# Designing a nanobody against colanic acid biosynthesis acetyltransferase

The target, a bacterial colanic acid biosynthesis acetyltransferase: MQIESPNAPLRHPRAELPSHRPGDPYFRALFWRLLGQWIFRFSFHNWYALRCIILRLCGARLHPSVKIRASARIDRPWNLTMGKLSAVGDKATLNCRSRINVGDFCTISQHSKVYTQADDPLDPDSRLYTAPVNILKDAWVAADVMIMPGVTIGEGVVVGARGMVDRNLPPWTICTGQPSEPRRERPMLRRPEDDNTPRWKGAL

The starting nanobody, numbered sequentially along its chain: QVQLQESGGGLVQPGGSLRLSCAASGSVSSIQMMGWYRQPPGKQREWVATIETDGPTYYADSVKGRFAISRDNAKNTVYLQMNDLKPEDTAVYYCNAMMSDGFSWGQGTQVTVSS

The two are predicted to dock like this:
């Protein structure tokens, strides 16, 4: 068995894999670029259903209960999947060069940035890498968090404000810092059988 | 898809030691990290320790310095060495494997620390 040092260099998911960069649908991309994003951006603040409809017309796979603020930036809706009662706060950025998969009851709070493409800091040529991001059920991404390509944020994780996530985070932990690491256990949520109250309610 | 089998639990006196094992089978190449959780009597399951595929380890504050998680990649097996056990460590211990789209639990193994 090989055990790596606790101080191992920053790890990156395998970037530059073409299978992690779905091709852009020509007409949906054109519609989004010329018209759809502007309808989205200038919609009235509480028109969440309209924003979901526009995003779904552009290929996003969204549960109807998803709430995304008009000031959120989404570059490729066709690469976005979000489960029920999940939310995206003001001025959050979803860089969907590869897929971003968000589970049920997740919150991505204001000013947070989810990247699926970034420079490789260990590459002297600074080549770009592209990898999907998975945010699993009940995860809470606090304000002003940066999420790097290729990470999985485990079920029930809380990422503390101003964190930088460059590694997978284990379920039901509270993770803080730059880079964000598990610091404490998060009590598992006792979910009533039919709890439609979104976790984001106080953060949006 | 991923099946987890825990072993090694039992009855031990305070201050004693146990070593838990968790063998993974099935789609083991999809595993991104493994860890241990525990459910004390009357309480909810809580995180104990995690080991990443590439080796970094993390521990809950309540077990730091007493427990050590390790991995045998050839056997797809994760171990939890528990030293200086205390009565509050009494719980059912569960192995967890996390994948990009979810996770799997093992069946649990009982650890009882009692005089």
């Amino acid at each position: 068995m090989q055990i790596e040092s606790p101080n191992a260099p920053l790890r990156h998911p395998r970037a530059e894999l073409p299978s992690h960069r779905p091709g852009d649908p020509y007409f949906r991309a054109l519609f989004w670029r010329l018209l759809g994003q502007w309808i989205f951006r200038f919609s009235f603040h509480n028109w969440y259903a309209l924003r979901c409809i526009i995003l779904r017309l552009c290929g996003a796979r969204l549960h109807p209960s998803v709430k995304i603020r008009a000031s959120a930036r989404i570059d490729r809706p066709w690469n976005l999947t979000m489960g029920k009662l999940s939310a995206v706060g003001d001025k959050a950025t979803l860089n969907c060069r590869s897929r971003i998969n968000v589970g049920d009851f997740c919150t991505i709070s204001q000013h947070s940035k989810v990247y699926t493409q970034a420079d490789d800091p260990l590459d002297p040529d600074s080549r770009l890498y592209t990898a999907p991001v998975n945010i699993l059920k009940d995860a809470w991404v606090a304000a002003d968090v940066m999420i790097m390509p290729g990470v999985t944020i485990g079920e029930g994780v809380v990422v503390g404000a101003r964190g930088m996530v460059d590694r997978n985070l284990p379920p039901w932990t509270i993770c803080t810092g730059q880079p964000s690491e598990p610091r404490r256990e998060r009590p598992m949520l006792r979910r009533p059988e039919d709890d439609n109250t979104p976790r984001w309610k106080g953060a949006l | 898809q991923v099946q987890l089998q825990e072993s090694g639990g039992g009855l031990v006196q305070p201050g004693g030691s146990l070593r838990l094992s968790c063998a993974a089978s099935g789609s083991v190449s999809s595993i991104q990290m493994m860890g241990w959780y525990r459910q004390p009597p009357g309480k909810q399951r809580e995180w104990v320790a995690t080991i990443e595929t590439d080796g970094p380890t993390y521990y809950a504050d309540s077990v730091k310095g007493r427990f050590a998680i390790s991995r045998d990649n050839a056997k797809n097996t994760v171990y939890l060495q528990m030293n200086d056990l205390k009565p509050e460590d009494t719980a059912v211990y569960y192995c967890n494997a996390m994948m990009s789209d979810g996770f799997s639990w093992g069946q649990g193994t009982q650890v009882t620390v009692s005089s």

Every structure, and every gain, loss or tie in binding, is a computational estimate rather than a measurement.

1. What does E52W do to the starting nanobody, our first reference? Binder Glu52, in CDR2, only grazes target Arg167 and Asn168. Predicted affinity falls sharply, and no reliable pose emerges. Tryptophan may be too bulky here, and it removes a negative charge near an arginine.

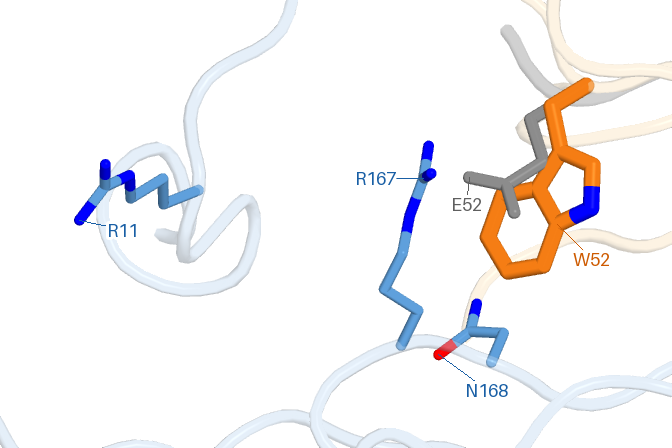
E52W beside target Arg11, Arg167 and Asn168, with the old side chain gray, the new one orange and target residues blue. In every panel, a dashed line is a polar contact in that particular model; the text goes by what most predictions agree on, which may be fewer bonds.

2. How does Y58F+D101N fare? In CDR2, binder Tyr58 hydrogen-bonds to target Arg167 and packs against Glu181 and Pro182, while Asp101 in CDR3 brushes target Leu136. Predicted affinity hardly moves. Phe58 lies against all of the tyrosine's partners, and Asn101 stays peripheral. The hydroxyl seems dispensable, although added packing from binder Gln32 and Met98 around target Asn168 could mask its loss.

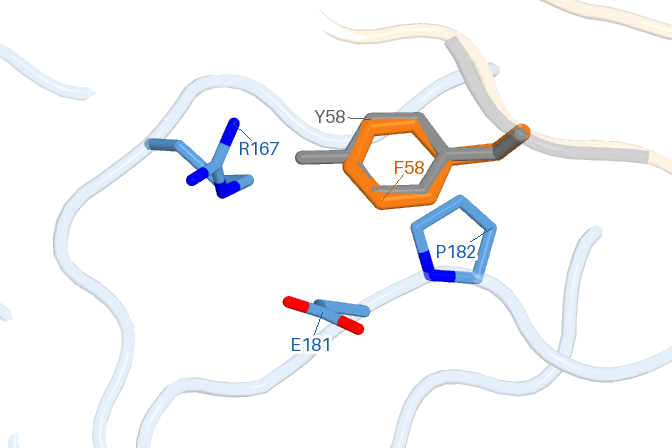
Y58F with target Arg167, Glu181 and Pro182.

3. What follows from T50R? Binder Thr50, in CDR2, rests against target Pro170. This design is predicted to bind far worse and cannot be placed with confidence. A long, charged side chain probably does not fit where threonine meets the proline ring.

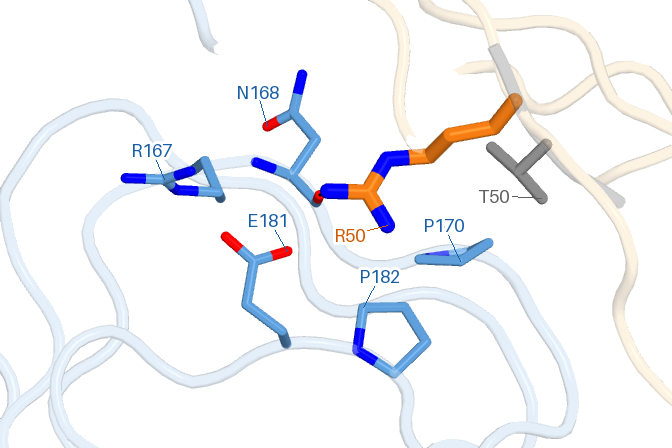
T50R among target Arg167, Asn168, Pro170, Glu181 and Pro182.

4. What is the effect of G55E+S100G? Binder Gly55 in CDR2 has no lasting target contact, and Ser100 in CDR3 skims target Asn134, Leu136 and Thr152. Predicted binding is about level with the reference. Glu55 finds no steady partner, while Gly100 hydrogen-bonds to target Asn134 through its backbone, suggesting that the serine side chain matters little.

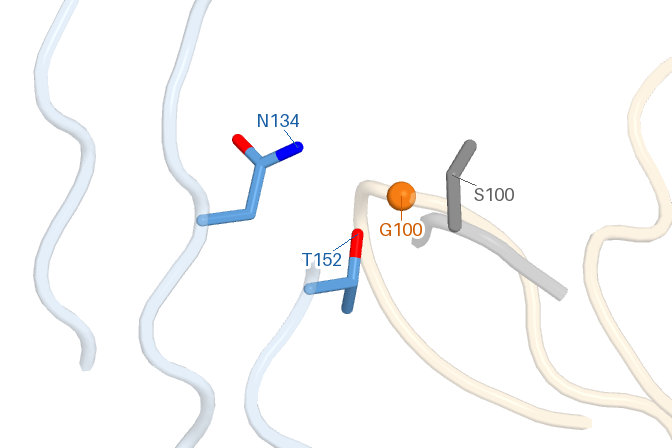
S100G near target Asn134 and Thr152.

5. What about G55T+Y58F? Binder Gly55 lacks a regular partner, and Tyr58 meets target Arg167, Glu181 and Pro182. Again, predicted affinity is essentially unchanged. Thr55 makes no steady contact, and Phe58 keeps the ring packing. Binder Glu52 gains a salt bridge to target Arg14 and a hydrogen bond to Asn168, a reminder that extra modelled contacts need not bring a net gain.

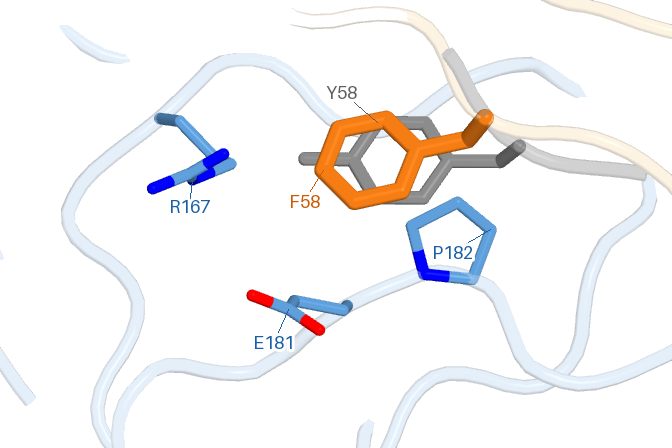
Y58F alongside target Arg167, Glu181 and Pro182.

6. How does E52L+D101E compare? Binder Glu52 lightly touches target Arg167 and Asn168, as Asp101 does target Leu136. The pair is predicted to bind worse. Leu52 only grazes target Asn168, and Glu101 still brushes Leu136. A hydrophobic residue may suit the polar surroundings of position 52 poorly, but neither substitution is isolated.

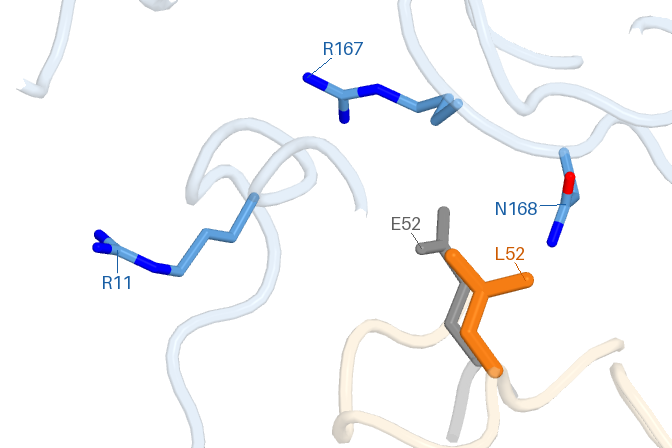
E52L near target Arg11, Arg167 and Asn168.

7. What happens with Q32N+P56R+M98L+G102S? Binder Gln32 in CDR1 hydrogen-bonds to target Thr152, and Pro56 in CDR2 has no steady contact. In CDR3, Met98 packs against target Thr152 and Pro171, and Gly102 skims Leu136. Predicted affinity rises, so this design becomes the reference.

The pose shifts, and the backbone of binder Ser100 gains hydrogen bonds to target Asn134 and Thr152. Leu98 keeps methionine's partners, Arg56 lies against target Arg167 despite their like charges, and Asn32 and Ser102 make only light contact. Better seating of CDR3 may explain the gain, though no single substitution can claim it.

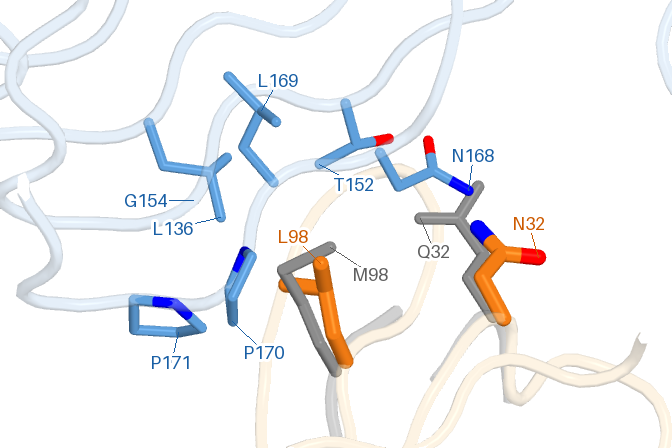
M98L and Q32N with target residues including Thr152, Asn168 and Pro171.

8. What does M33T change? In the new reference, binder Met33 of CDR1 packs against target Asn168 and Pro170. Predicted affinity falls. Thr33 barely reaches Asn168 and loses Pro170, so methionine's long, flexible side chain probably fills space that threonine leaves empty.

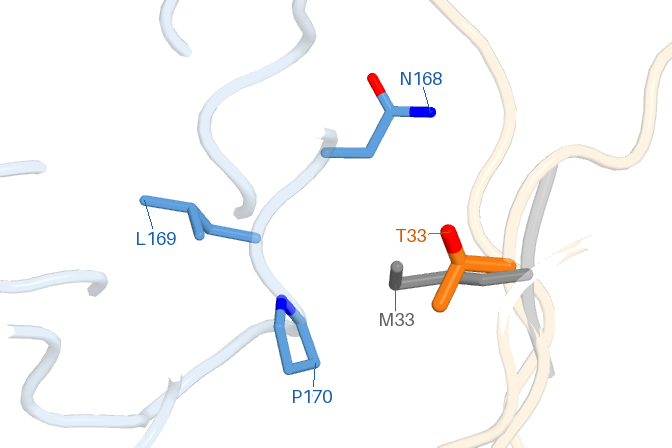
M33T beside target Asn168, Leu169 and Pro170.

9. Where does E52K+D54Y+R56K+S102N lead? In the binder's CDR2, Glu52 grazes target Arg167, Asp54 grazes Leu10 and Arg167, and Arg56 packs against Arg167. Binder Ser102 skims target Leu136. The design is predicted to bind much worse.

It adopts a different pose, with Lys52 salt-bridged to target Glu185, Tyr54 against Pro192 and Arg199, Lys56 against Glu193, and Asn102 against Met1. Making CDR2 more positive may disfavor its original place near target Arg167.

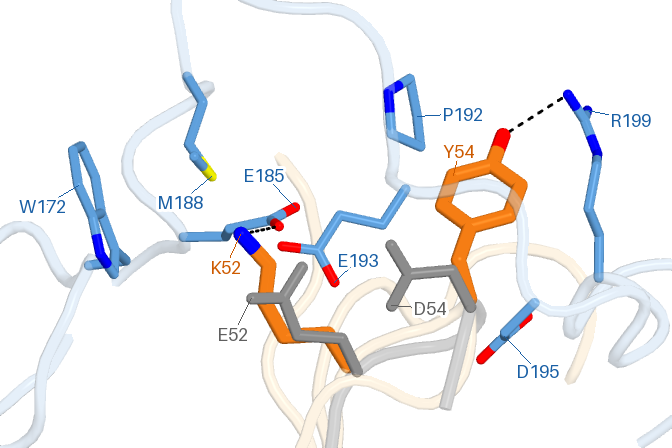
D54Y and E52K, with the old binder laid onto the new pose, among target residues including Glu185, Pro192 and Arg199.

10. How does N32D+R56Q+Y58K+L98H perform? Binder Asn32 brushes target Thr152 and Asn168, and Arg56 lies against Arg167. Binder Tyr58 covers target Glu181 and Pro182, while Leu98 covers Thr152 and Pro171. Predicted affinity drops steeply, with no dependable pose. Replacing the ring and the leucine with more polar side chains could cost important packing, but the effects cannot be separated.

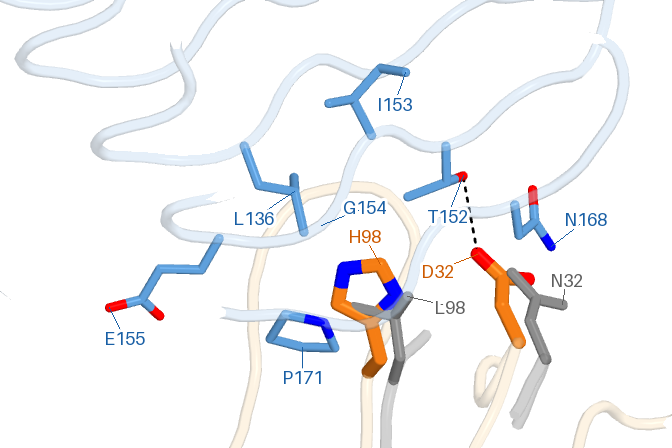
L98H and N32D with target residues including Thr152, Asn168 and Pro171.

11. What comes of E52D+D101T? Binder Glu52 just reaches target Arg167, and Asp101 just reaches Asn134 and Leu136. This design is predicted to bind better and takes over as the reference. The pose shifts, leaving Asp52 without steady contact and Thr101 with the same light contacts as before. These contacts do not explain the gain, which could come from either substitution or both.

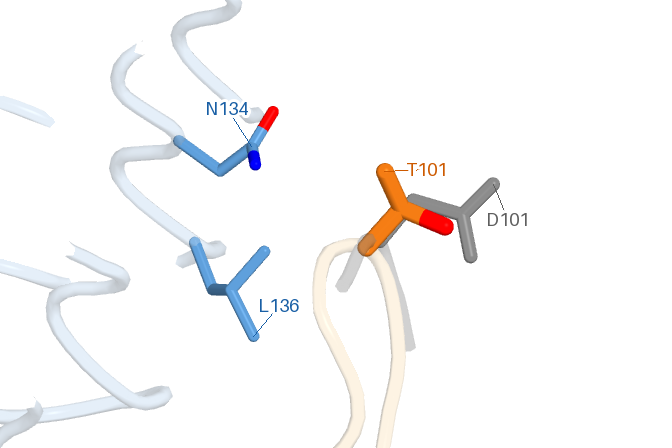
D101T beside target Asn134 and Leu136.

12. What does T50N+T101V bring? Binder Thr50 sits against target Pro170, and Thr101 skims Asn134 and Leu136. Predicted affinity stays about the same, and the reference stands. Both new residues keep those contacts, while binder Arg56 gains hydrogen bonds to the backbone of target Ala8 and Pro9 and packs against Leu10. Position 50 apparently accepts a compact polar alternative to threonine.

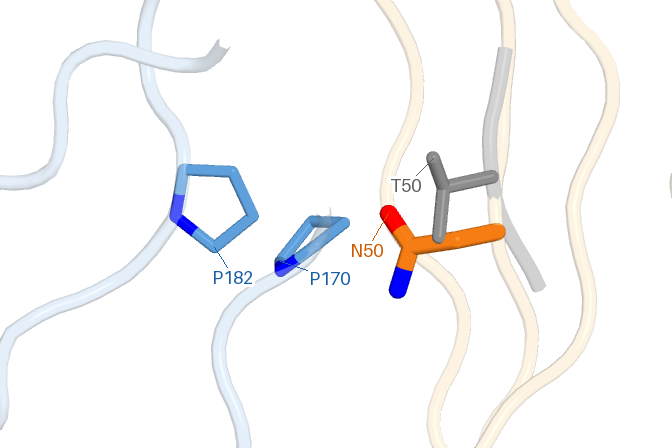
T50N with target Pro170 and Pro182.

13. What is the result of F103N? Binder Phe103, in CDR3, packs against target Glu155 and Pro171. Predicted affinity rises, making this the reference. Asn103 hydrogen-bonds to Glu155, although the packing is gone and binder Ser100 loses its backbone bond to target Thr152. An amide that donates a hydrogen bond probably suits the carboxylate better than a nonpolar ring does.

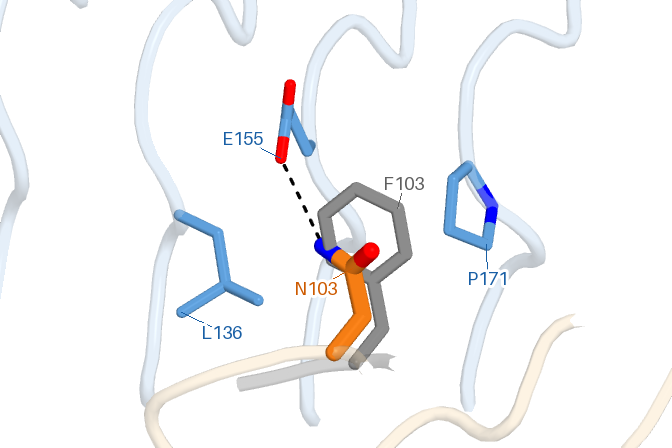
F103N with target Leu136, Glu155 and Pro171.

14. How does N32D+M33I+Y58W+L98I turn out? Binder Asn32 now hydrogen-bonds to target Thr152, and Met33 packs along Asn168, Leu169 and Pro170. Binder Tyr58 meets target Arg167, Glu181 and Pro182, while Leu98 meets Thr152, Gly154 and Pro171. The combination is predicted to bind far worse.

Ile33 keeps its partners, but Asp32 and Ile98 trade target Thr152 for Asn168, and Ile98 also leaves Gly154. Trp58 hydrogen-bonds to target Glu181 instead of Arg167. Binder Glu46 and Arg56 lose their packing against target Glu185 and Arg167, respectively. Even chemically similar residues may, together, spoil the fit.

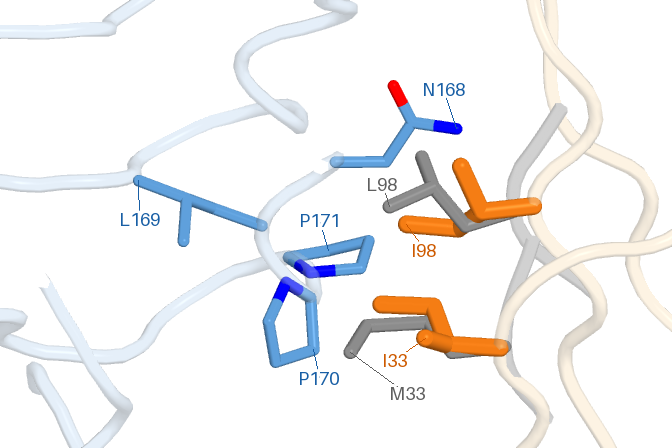
L98I and M33I, with the old binder laid onto the new pose, beside target Asn168, Leu169, Pro170 and Pro171.

15. What does T50S+Y58I+N96Q+L98F do? Binder Thr50 rests on target Pro170, and Tyr58 meets Arg167, Glu181 and Pro182. In CDR3, binder Asn96 grazes target Pro171, and Leu98 packs against Thr152, Gly154 and Pro171. Predicted affinity falls heavily, and no credible pose appears. Losing the ring at 58 or crowding target Pro171 might be responsible, but the cause is unresolved.

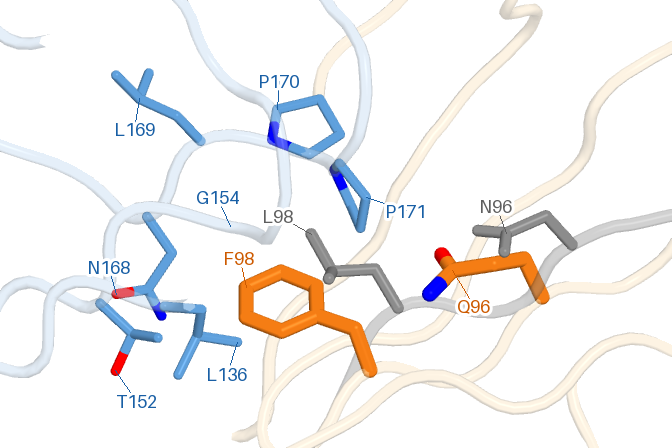
L98F and N96Q with target residues including Thr152, Gly154 and Pro171.

The best overall is design 13, which carries Q32N+E52D+P56R+M98L+D101T+G102S+F103N. It is predicted to bind far better than the starting nanobody, with a confidently modelled interface.

Its sequence: QVQLQESGGGLVQPGGSLRLSCAASGSVSSINMMGWYRQPPGKQREWVATIDTDGRTYYADSVKGRFAISRDNAKNTVYLQMNDLKPEDTAVYYCNALMSTSNSWGQGTQVTVSS

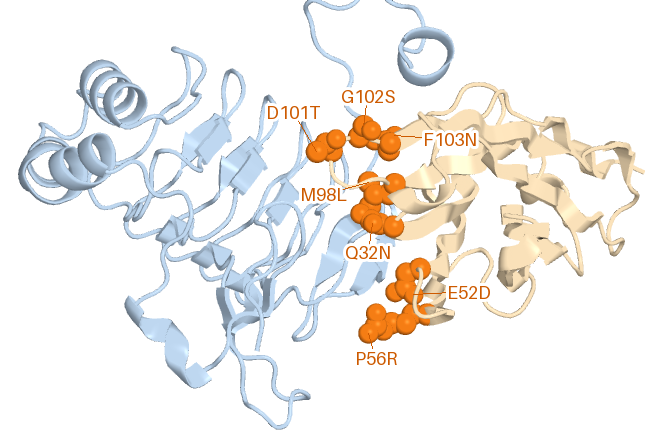
The whole final complex, with the target pale blue, the binder pale orange and side chains that differ from the start as orange spheres.

The predictions favor a binder that fits closely around the target loop from Asn168 to Pro171. That means a long hydrophobic side chain such as Met33, a compact threonine or asparagine at 50, and leucine or methionine at 98. They also favor tyrosine or phenylalanine at binder position 58, over target Glu181 and Pro182, and a hydrogen-bond donor such as Asn103 facing target Glu155.

Binder Asn32 and the Ser100 backbone add hydrogen bonds to target Thr152 and Asn134, respectively. The binder's framework, never varied here, also carries the interface: Tyr37 meets target Pro171, Trp47 covers Thr173, Pro182, Arg184 and Glu185, and Arg45 and Trp105 pack against Met188.

Binder position 52 fares best in the predictions when acidic, while 55 appears tolerant. The clearest things to avoid are tryptophan at 52, arginine at 50 and threonine at 33. Changing 58 and 98 together also accompanies large predicted losses, though always alongside other substitutions.